A nanobody against a helix-turn-helix protein from Evansella

The surface this nanobody covers is mostly helical, with exposed hydrophobic side chains set among lysines, arginines and acidic residues. It belongs to our target, a helix-turn-helix protein from Evansella. All the structures and binding effects here come from computation, not from measurement.

The target sequence is: MNTKPVLNFSLGKIIRLRRVSKGMKQETLAELADIDVSYISEIETGKRNPTYNVLYHLARALDTYPSEISKEVELDVYDKLEKHS

The starting nanobody is: QVQLQESGGGLVQAGGSLRLSCAASGRPISRLTMGWFRQAPGKEREFVAAISGNTGNTYDADSVKGRFAISRDNAKNTVYLQMNSLKPEDTAVYYCAAEETRRGYVPPDRWDYWGQGTQVTVSS

Backbone model:
Amino acid sequence: MNTKPVLNFSLGKIIRLRRVSKGMKQETLAELADIDVSYISEIETGKRNPTYNVLYHLARALDTYPSEISKEVELDVYDKLEKHS
Amino acid sequence: QVQLQESGGGLVQAGGSLRLSCAASGRPISRLTMGWFRQAPGKEREFVAAISGNTGNTYDADSVKGRFAISRDNAKNTVYLQMNSLKPEDTAVYYCAAEETRRGYVPPDRWDYWGQGTQVTVSS
Repeated sequence: MNTKPVLNFSLGKIIRLRRVSKGMKQETLAELADIDVSYISEIETGKRNPTYNVLYHLARALDTYPSEISKEVELDVYDKLEKHS
Repeated sequence: QVQLQESGGGLVQAGGSLRLSCAASGRPISRLTMGWFRQAPGKEREFVAAISGNTGNTYDADSVKGRFAISRDNAKNTVYLQMNSLKPEDTAVYYCAAEETRRGYVPPDRWDYWGQGTQVTVSS
């Protein structure tokens, strides 16, 4: 069950854009992060919420930190979140 | 429903500059991720740059970082690619592409809308 679909789609987009910016195929990112390529595909399409450990390995493979990715996600979804009434 | 039309391609000397434009219609680019790709003869299409519609954050391929800059004008619904310090290896057909923010499966290299492409040729 997806608990935060807006967050998952934003996270997947940001991981994908960072990966393609480095010229990596999904298979290359999977190898560097020691994760199945199907898991990468599910994360990038927003179908799967990665654990923190998986996010950590992804961030290291992308030469960044989980905190940087999380900050990008927060900025990306800020305007998409419902406002307080 | 989204239509993309590139312009600004042409022949340019090495070391020169060129600015590509991509006019979008059908939806505001502020709701799309806009990007540029290129394809040289005999090679796979490669990512060049993208700009997130929501934040305006940019992503540049390592191969063009520092030389190319993606930007946009939301009022004109147009995305630009400023290309500086051009090299012969930048010769390619450049494509504008757009991706909707979606819920559900999106294949890794799938973008929803594509332009017809504009040729950039860099001579030595």

Numbering runs sequentially along each chain, not by an antibody scheme. At the outset, the binder's framework F47 rests on target V20 and S21, its CDR2 meets target L17, E72, L75 and D76, and its CDR3 reaches target R16. Each mutant is built on the best design so far, the incumbent, and compared with it.

After Y59M and Y105N, the binder is predicted to hold the target far more loosely than the incumbent does. No reliable pose emerges. In CDR2, Y59 lies against target L17 and hydrogen-bonds to target E72, whereas Y105 in CDR3 only grazes target K47. Methionine cannot supply that hydrogen bond, a plausible cost, though the substitutions are not tested separately.

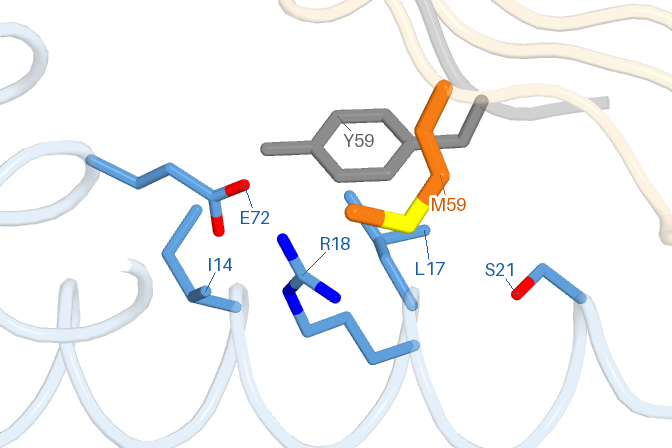
Y59M near target L17 and E72, with the old side chain gray, the new one orange and target residues blue. Throughout, dashed lines are the polar contacts of just the one model drawn; a bond that most other predictions lack is treated as absent in the text.

N54I, V106A and D112Y together make what is likely a much poorer binder, with no convincing placement. N54 in CDR2 hydrogen-bonds to the backbone of target D76, which an isoleucine side chain cannot do. In CDR3, V106 merely brushes target T45, and D112 has no lasting contact.

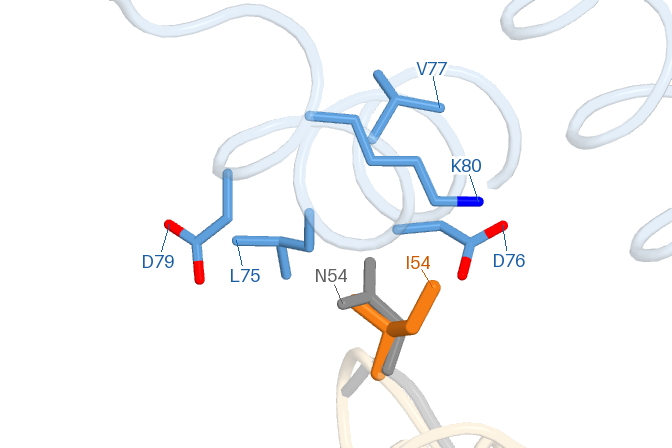
N54I near target L75 and D76.

Following N54I and R102I, the complex shows severely impaired predicted binding, and its pose is uncertain. R102 in CDR3 hardly reaches target F9, so suspicion falls again on N54, without isolating it.

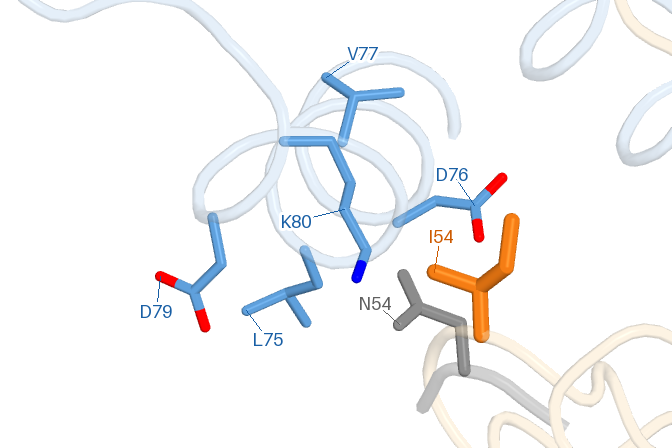
N54I beside target D76 and K80.

When T55Y, Y59S and V106Y are introduced, predicted binding is greatly weakened, with no dependable pose. T55 in CDR2 sits against target L75 and D76, where a tyrosine may be too bulky. Serine at 59, meanwhile, lacks the ring that covers target L17.

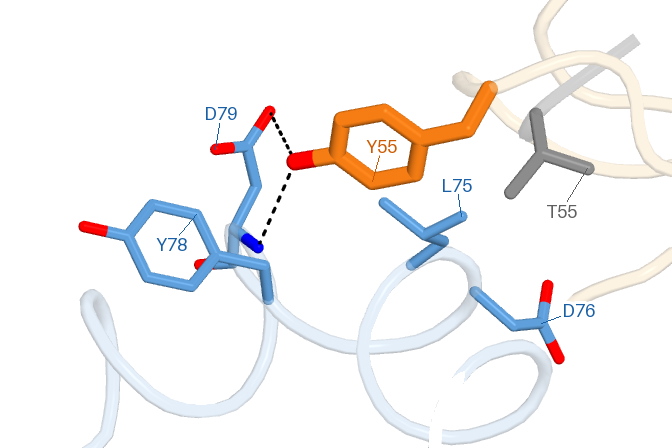
T55Y near target L75 and D76.

Modelling T33V, Y59K and G104D suggests far poorer binding. The binder finds no clear position. T33 in CDR1 lightly touches target K13 and L17, and G104 in CDR3 skims target F9. Lysine at 59 could in principle pair with target E72, but any such benefit fails to rescue this combination.

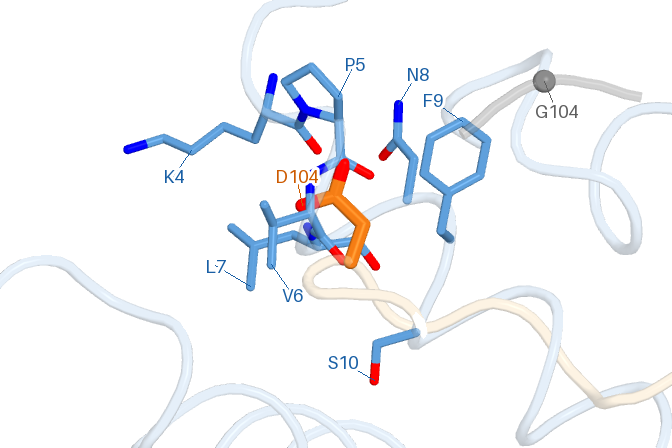
G104D, laid onto the earlier design's pose, near target F9.

After E99S alone, the binder is expected to grip much more loosely. E99 in CDR3 forms a salt bridge with target R16, and with serine no trustworthy pose remains. This side chain evidently matters, but serine removes both charge and bulk, so we cannot say which is missed.

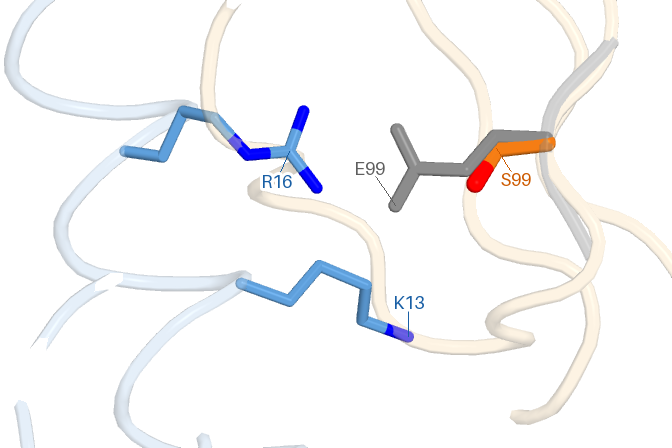
E99S, laid onto the earlier design's pose, with target K13 and R16.

With N54I, E99S and R102I, we likely have a far poorer binder, again without a settled pose. It combines two unfavorable changes we have already seen, giving up the side chains that bond to target D76 and R16.

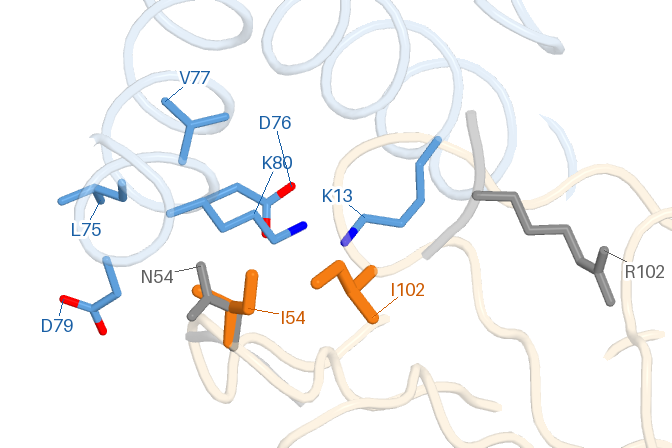
N54I and R102I, laid onto the earlier design's pose, with target K13, D76 and K80.

Following S52Q and N57R, the complex shows improved predicted binding. Both lie in CDR2. S52 only grazes target K13 and D76, while the longer glutamine hydrogen-bonds to D76. N57 has no stable partner, while arginine lies against target E72 and forms a salt bridge with it. Reaching these acids seems to outweigh the nearby positive charge of target R18. Both substitutions pass into the new incumbent.

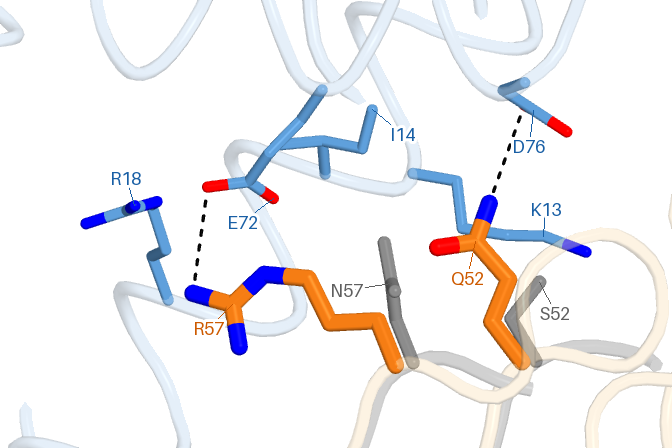
S52Q and N57R among target R18, E72 and D76.

When T33H, R102S and G104S are introduced, predicted binding is weakened. In the incumbent, R102 now rests on target F9, and the short serine loses that contact. H33 and S104 make only glancing contacts. Binder T55, Y105 and P108 also come away from target D76, T45 and Q26, respectively, suggesting a broader loosening.

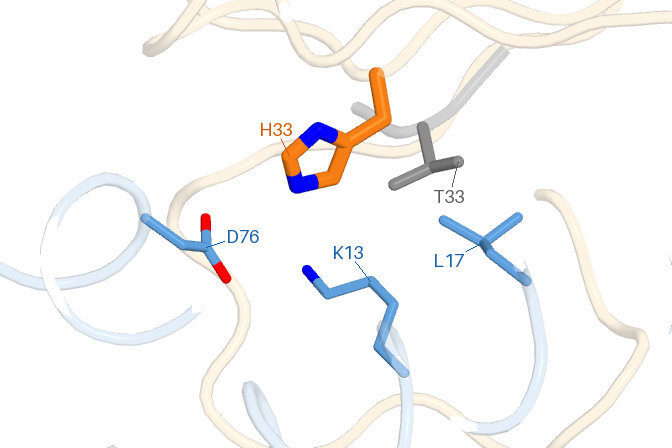
T33H near target K13, L17 and D76.

Modelling R110G suggests better binding. This CDR3 arginine has no persistent contact, and glycine only just reaches target R16. The larger changes are elsewhere: binder F47 gains target L17, N54 settles against target D76, and T101 hydrogen-bonds to target K80, while T55 and Y105 shed some packing. Perhaps glycine lets the loop sit differently. We carry R110G forward.

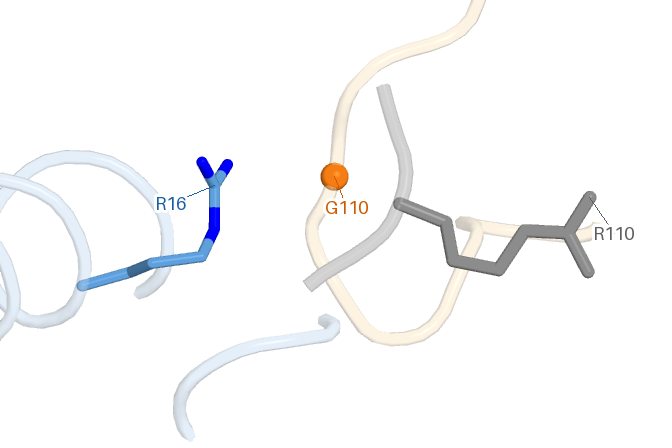
R110G near target R16, with the old binder laid onto the new pose.

After T33D, Y59T and D109Y, the binder is predicted to hold on far more loosely. By now T33 hydrogen-bonds to target K13, and aspartate turns that into a salt bridge. But T59, though still against target L17, loses the bond to target E72, and Y109 in CDR3 loses the backbone hydrogen bond that D109 makes with target R16. An attractive new charge pair does not guarantee a better interface.

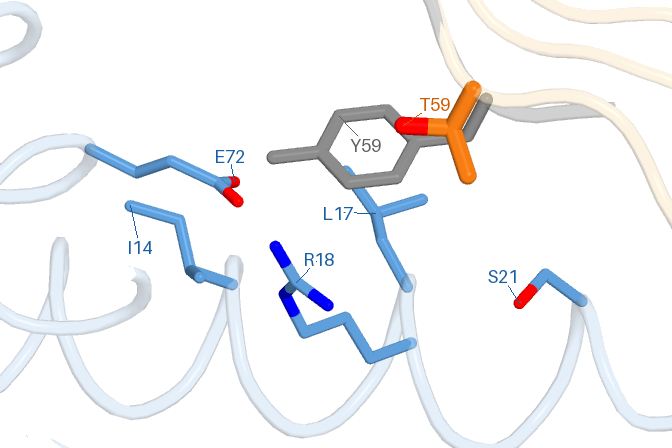
Y59T near target L17 and E72.

T55P, R102K and G110R give what is likely a much poorer binder. Proline contacts target L75 and D76, and K102, like the incumbent's arginine, scarcely touches target F9. Yet binder N54 loses its bond to the backbone of target D76, F47 leaves target L17, and binder E44 loses a salt bridge with target K25. Proline may distort CDR2, and R110 reverses an earlier gain.

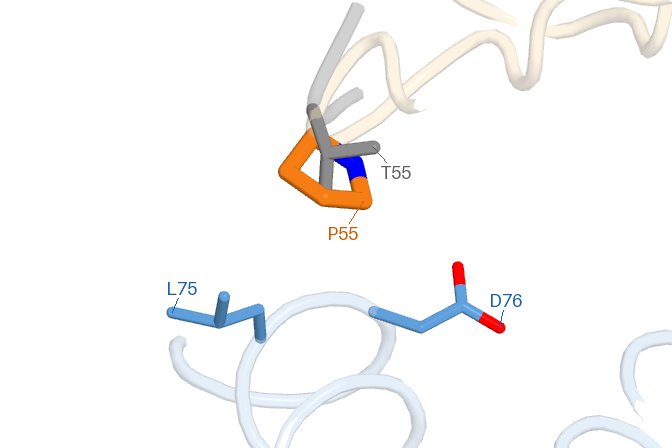
T55P beside target L75 and D76.

Following R57S, Y59T and D109H, predicted binding is severely impaired, and no credible pose appears. Both R57 and Y59 bond to target E72, and their short replacements probably cannot reach it. The contact between binder D109 and target R16 is also at risk.

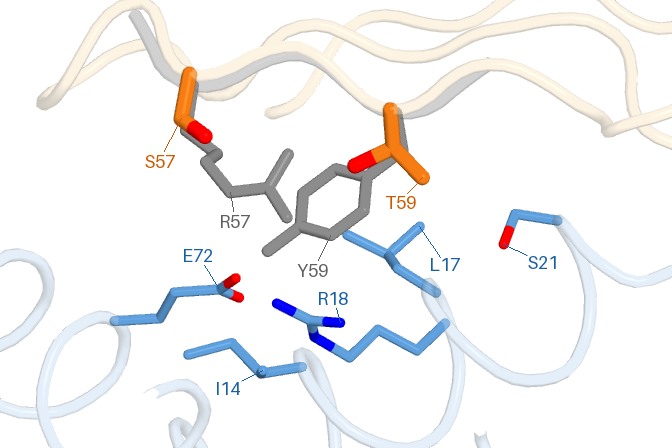
Y59T and R57S near target L17, R18 and E72.

When E99S, E100H and D109N are introduced, predicted binding is greatly weakened, leaving the pose unresolved. In the incumbent, E99 lies against target K13 as well as pairing with R16, and D109 also bonds to R16. E100 has no regular partner. Serine at 99, already costly alone, may be explanation enough.

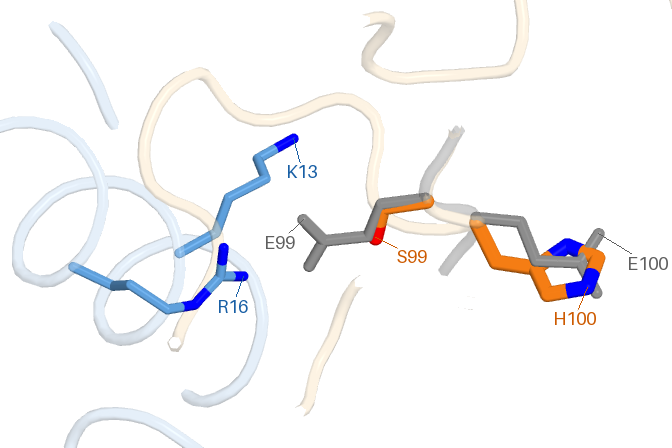
E99S and E100H, laid onto the earlier design's pose, with target K13 and R16.

Modelling T33P suggests far poorer binding. Proline has no hydroxyl, and the hydrogen bond to target K13 dwindles to a faint touch. Binder N54 also loses packing and its backbone bond at target D76, and E99 slips off target K13. This small CDR1 residue may help position the other loops.

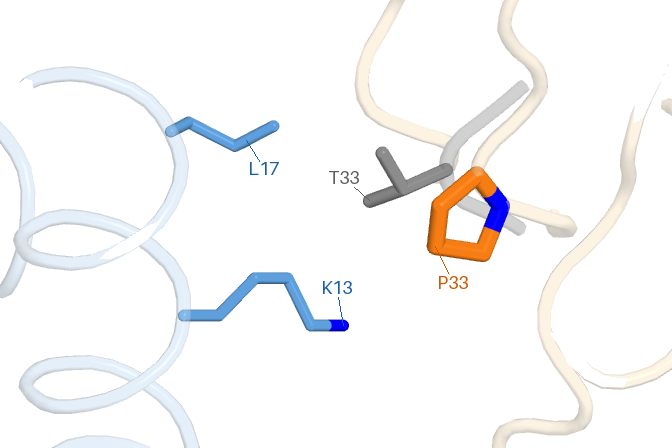
T33P near target K13 and L17.

After G110N, the binder is expected to hold the target much more loosely. Asparagine finds no stable partner, and although Y105 regains target T45, binder N54, E99 and T101 lose contacts with target D76, K13 and K80, respectively. Since both arginine and neutral asparagine trail glycine, its small size or backbone freedom probably counts for more than charge.

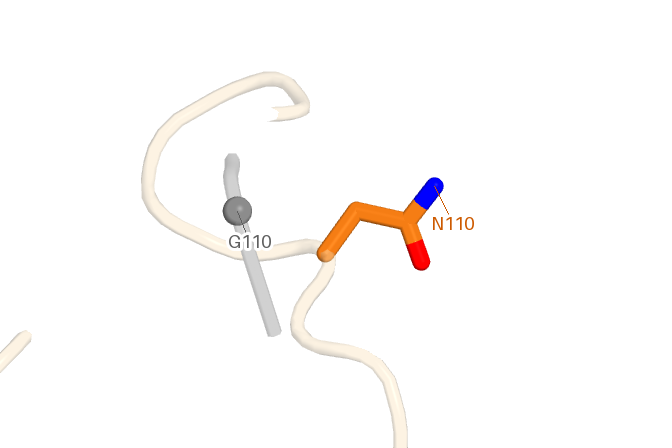
G110N, with the old binder laid onto the new pose and no target residue close enough to draw.

E99I, T101D and R103Q, all in CDR3, make what is likely a better binder. I99 gives up the salt bridge with target R16 but still lies against target K13. Where T101 hydrogen-bonds to target K80, aspartate forms salt bridges with both K13 and K80, despite the like charge of target D76 nearby. Q103 rests on target P5, where R103 only grazed target F9, and binder W111 gains target L17. So the charge at 99 is dispensable in this setting, and serine may have lacked bulk. All three substitutions are kept, with the credit undivided.

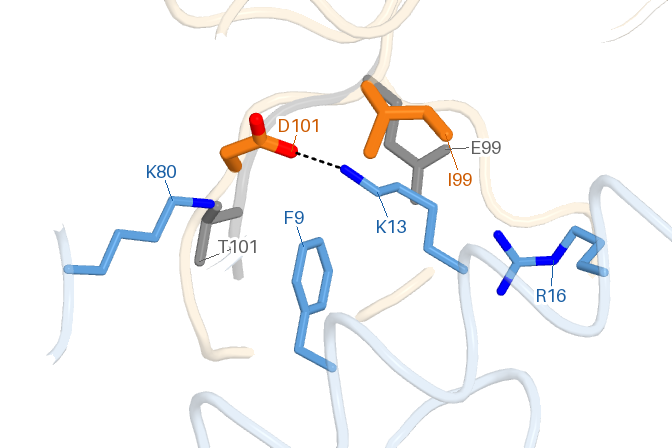
T101D and E99I among target K13, R16 and K80.

Following R102G and V106A, the complex shows essentially unchanged predicted binding. Glycine, like the arginine before it, makes only light contacts. A106 loses valine's contact with target F9 but stays against target T45 and adds a backbone hydrogen bond to it. Binder Y105 gains target G46 and K47, while N54 loses one bond to target D76. These changes appear to cancel, and the incumbent stays.

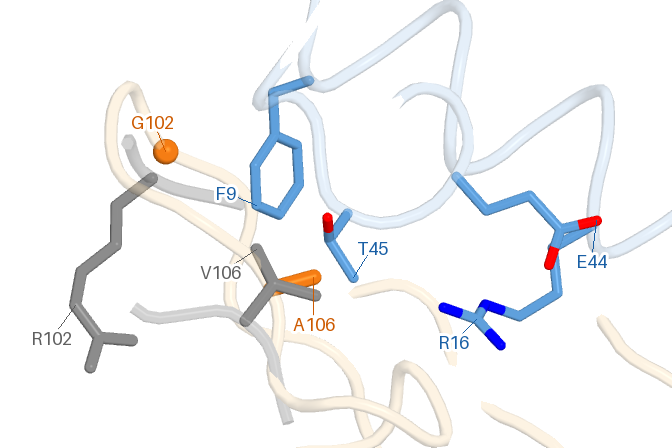
V106A and R102G near target F9 and T45.

The best design overall carries S52Q, N57R, E99I, T101D, R103Q and R110G. It has a confidently modelled interface and is predicted to bind far better than the starting nanobody.

Its sequence is: QVQLQESGGGLVQAGGSLRLSCAASGRPISRLTMGWFRQAPGKEREFVAAIQGNTGRTYDADSVKGRFAISRDNAKNTVYLQMNSLKPEDTAVYYCAAIEDRQGYVPPDGWDYWGQGTQVTVSS

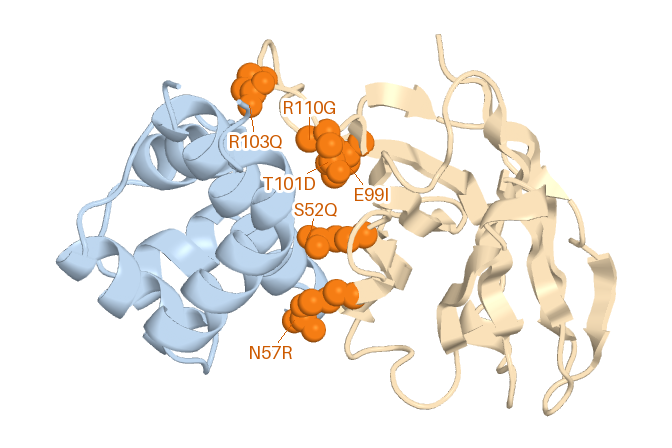
The whole final complex, with the target pale blue, the binder pale orange and side chains that differ from the start as orange spheres.

So what does this target want? The predictions favor aromatic cover for its L17, V20 and S21, shared among binder F47, Y59 and W111. They favor hydrogen-bond donors for its acidic patch: R57 and Y59 at target E72, and N54 at target D76, with T55 against target L75. Q52 arrives with a gain, though its bond to D76 does not persist in the final model. Around target K13, they favor a small polar residue at binder 33, a side chain with some bulk at 99, and an acid at 101 that also reaches target K80. Glycine is preferred at binder 110, while 102 and 106 tolerate smaller residues in the final setting.

The clearest things to avoid, each unfavorable on its own in the predictions, are proline at binder 33, serine at 99, and asparagine or arginine at 110. Replacing binder N54, Y59 or D109 also looks risky, although that evidence comes only from combined substitutions.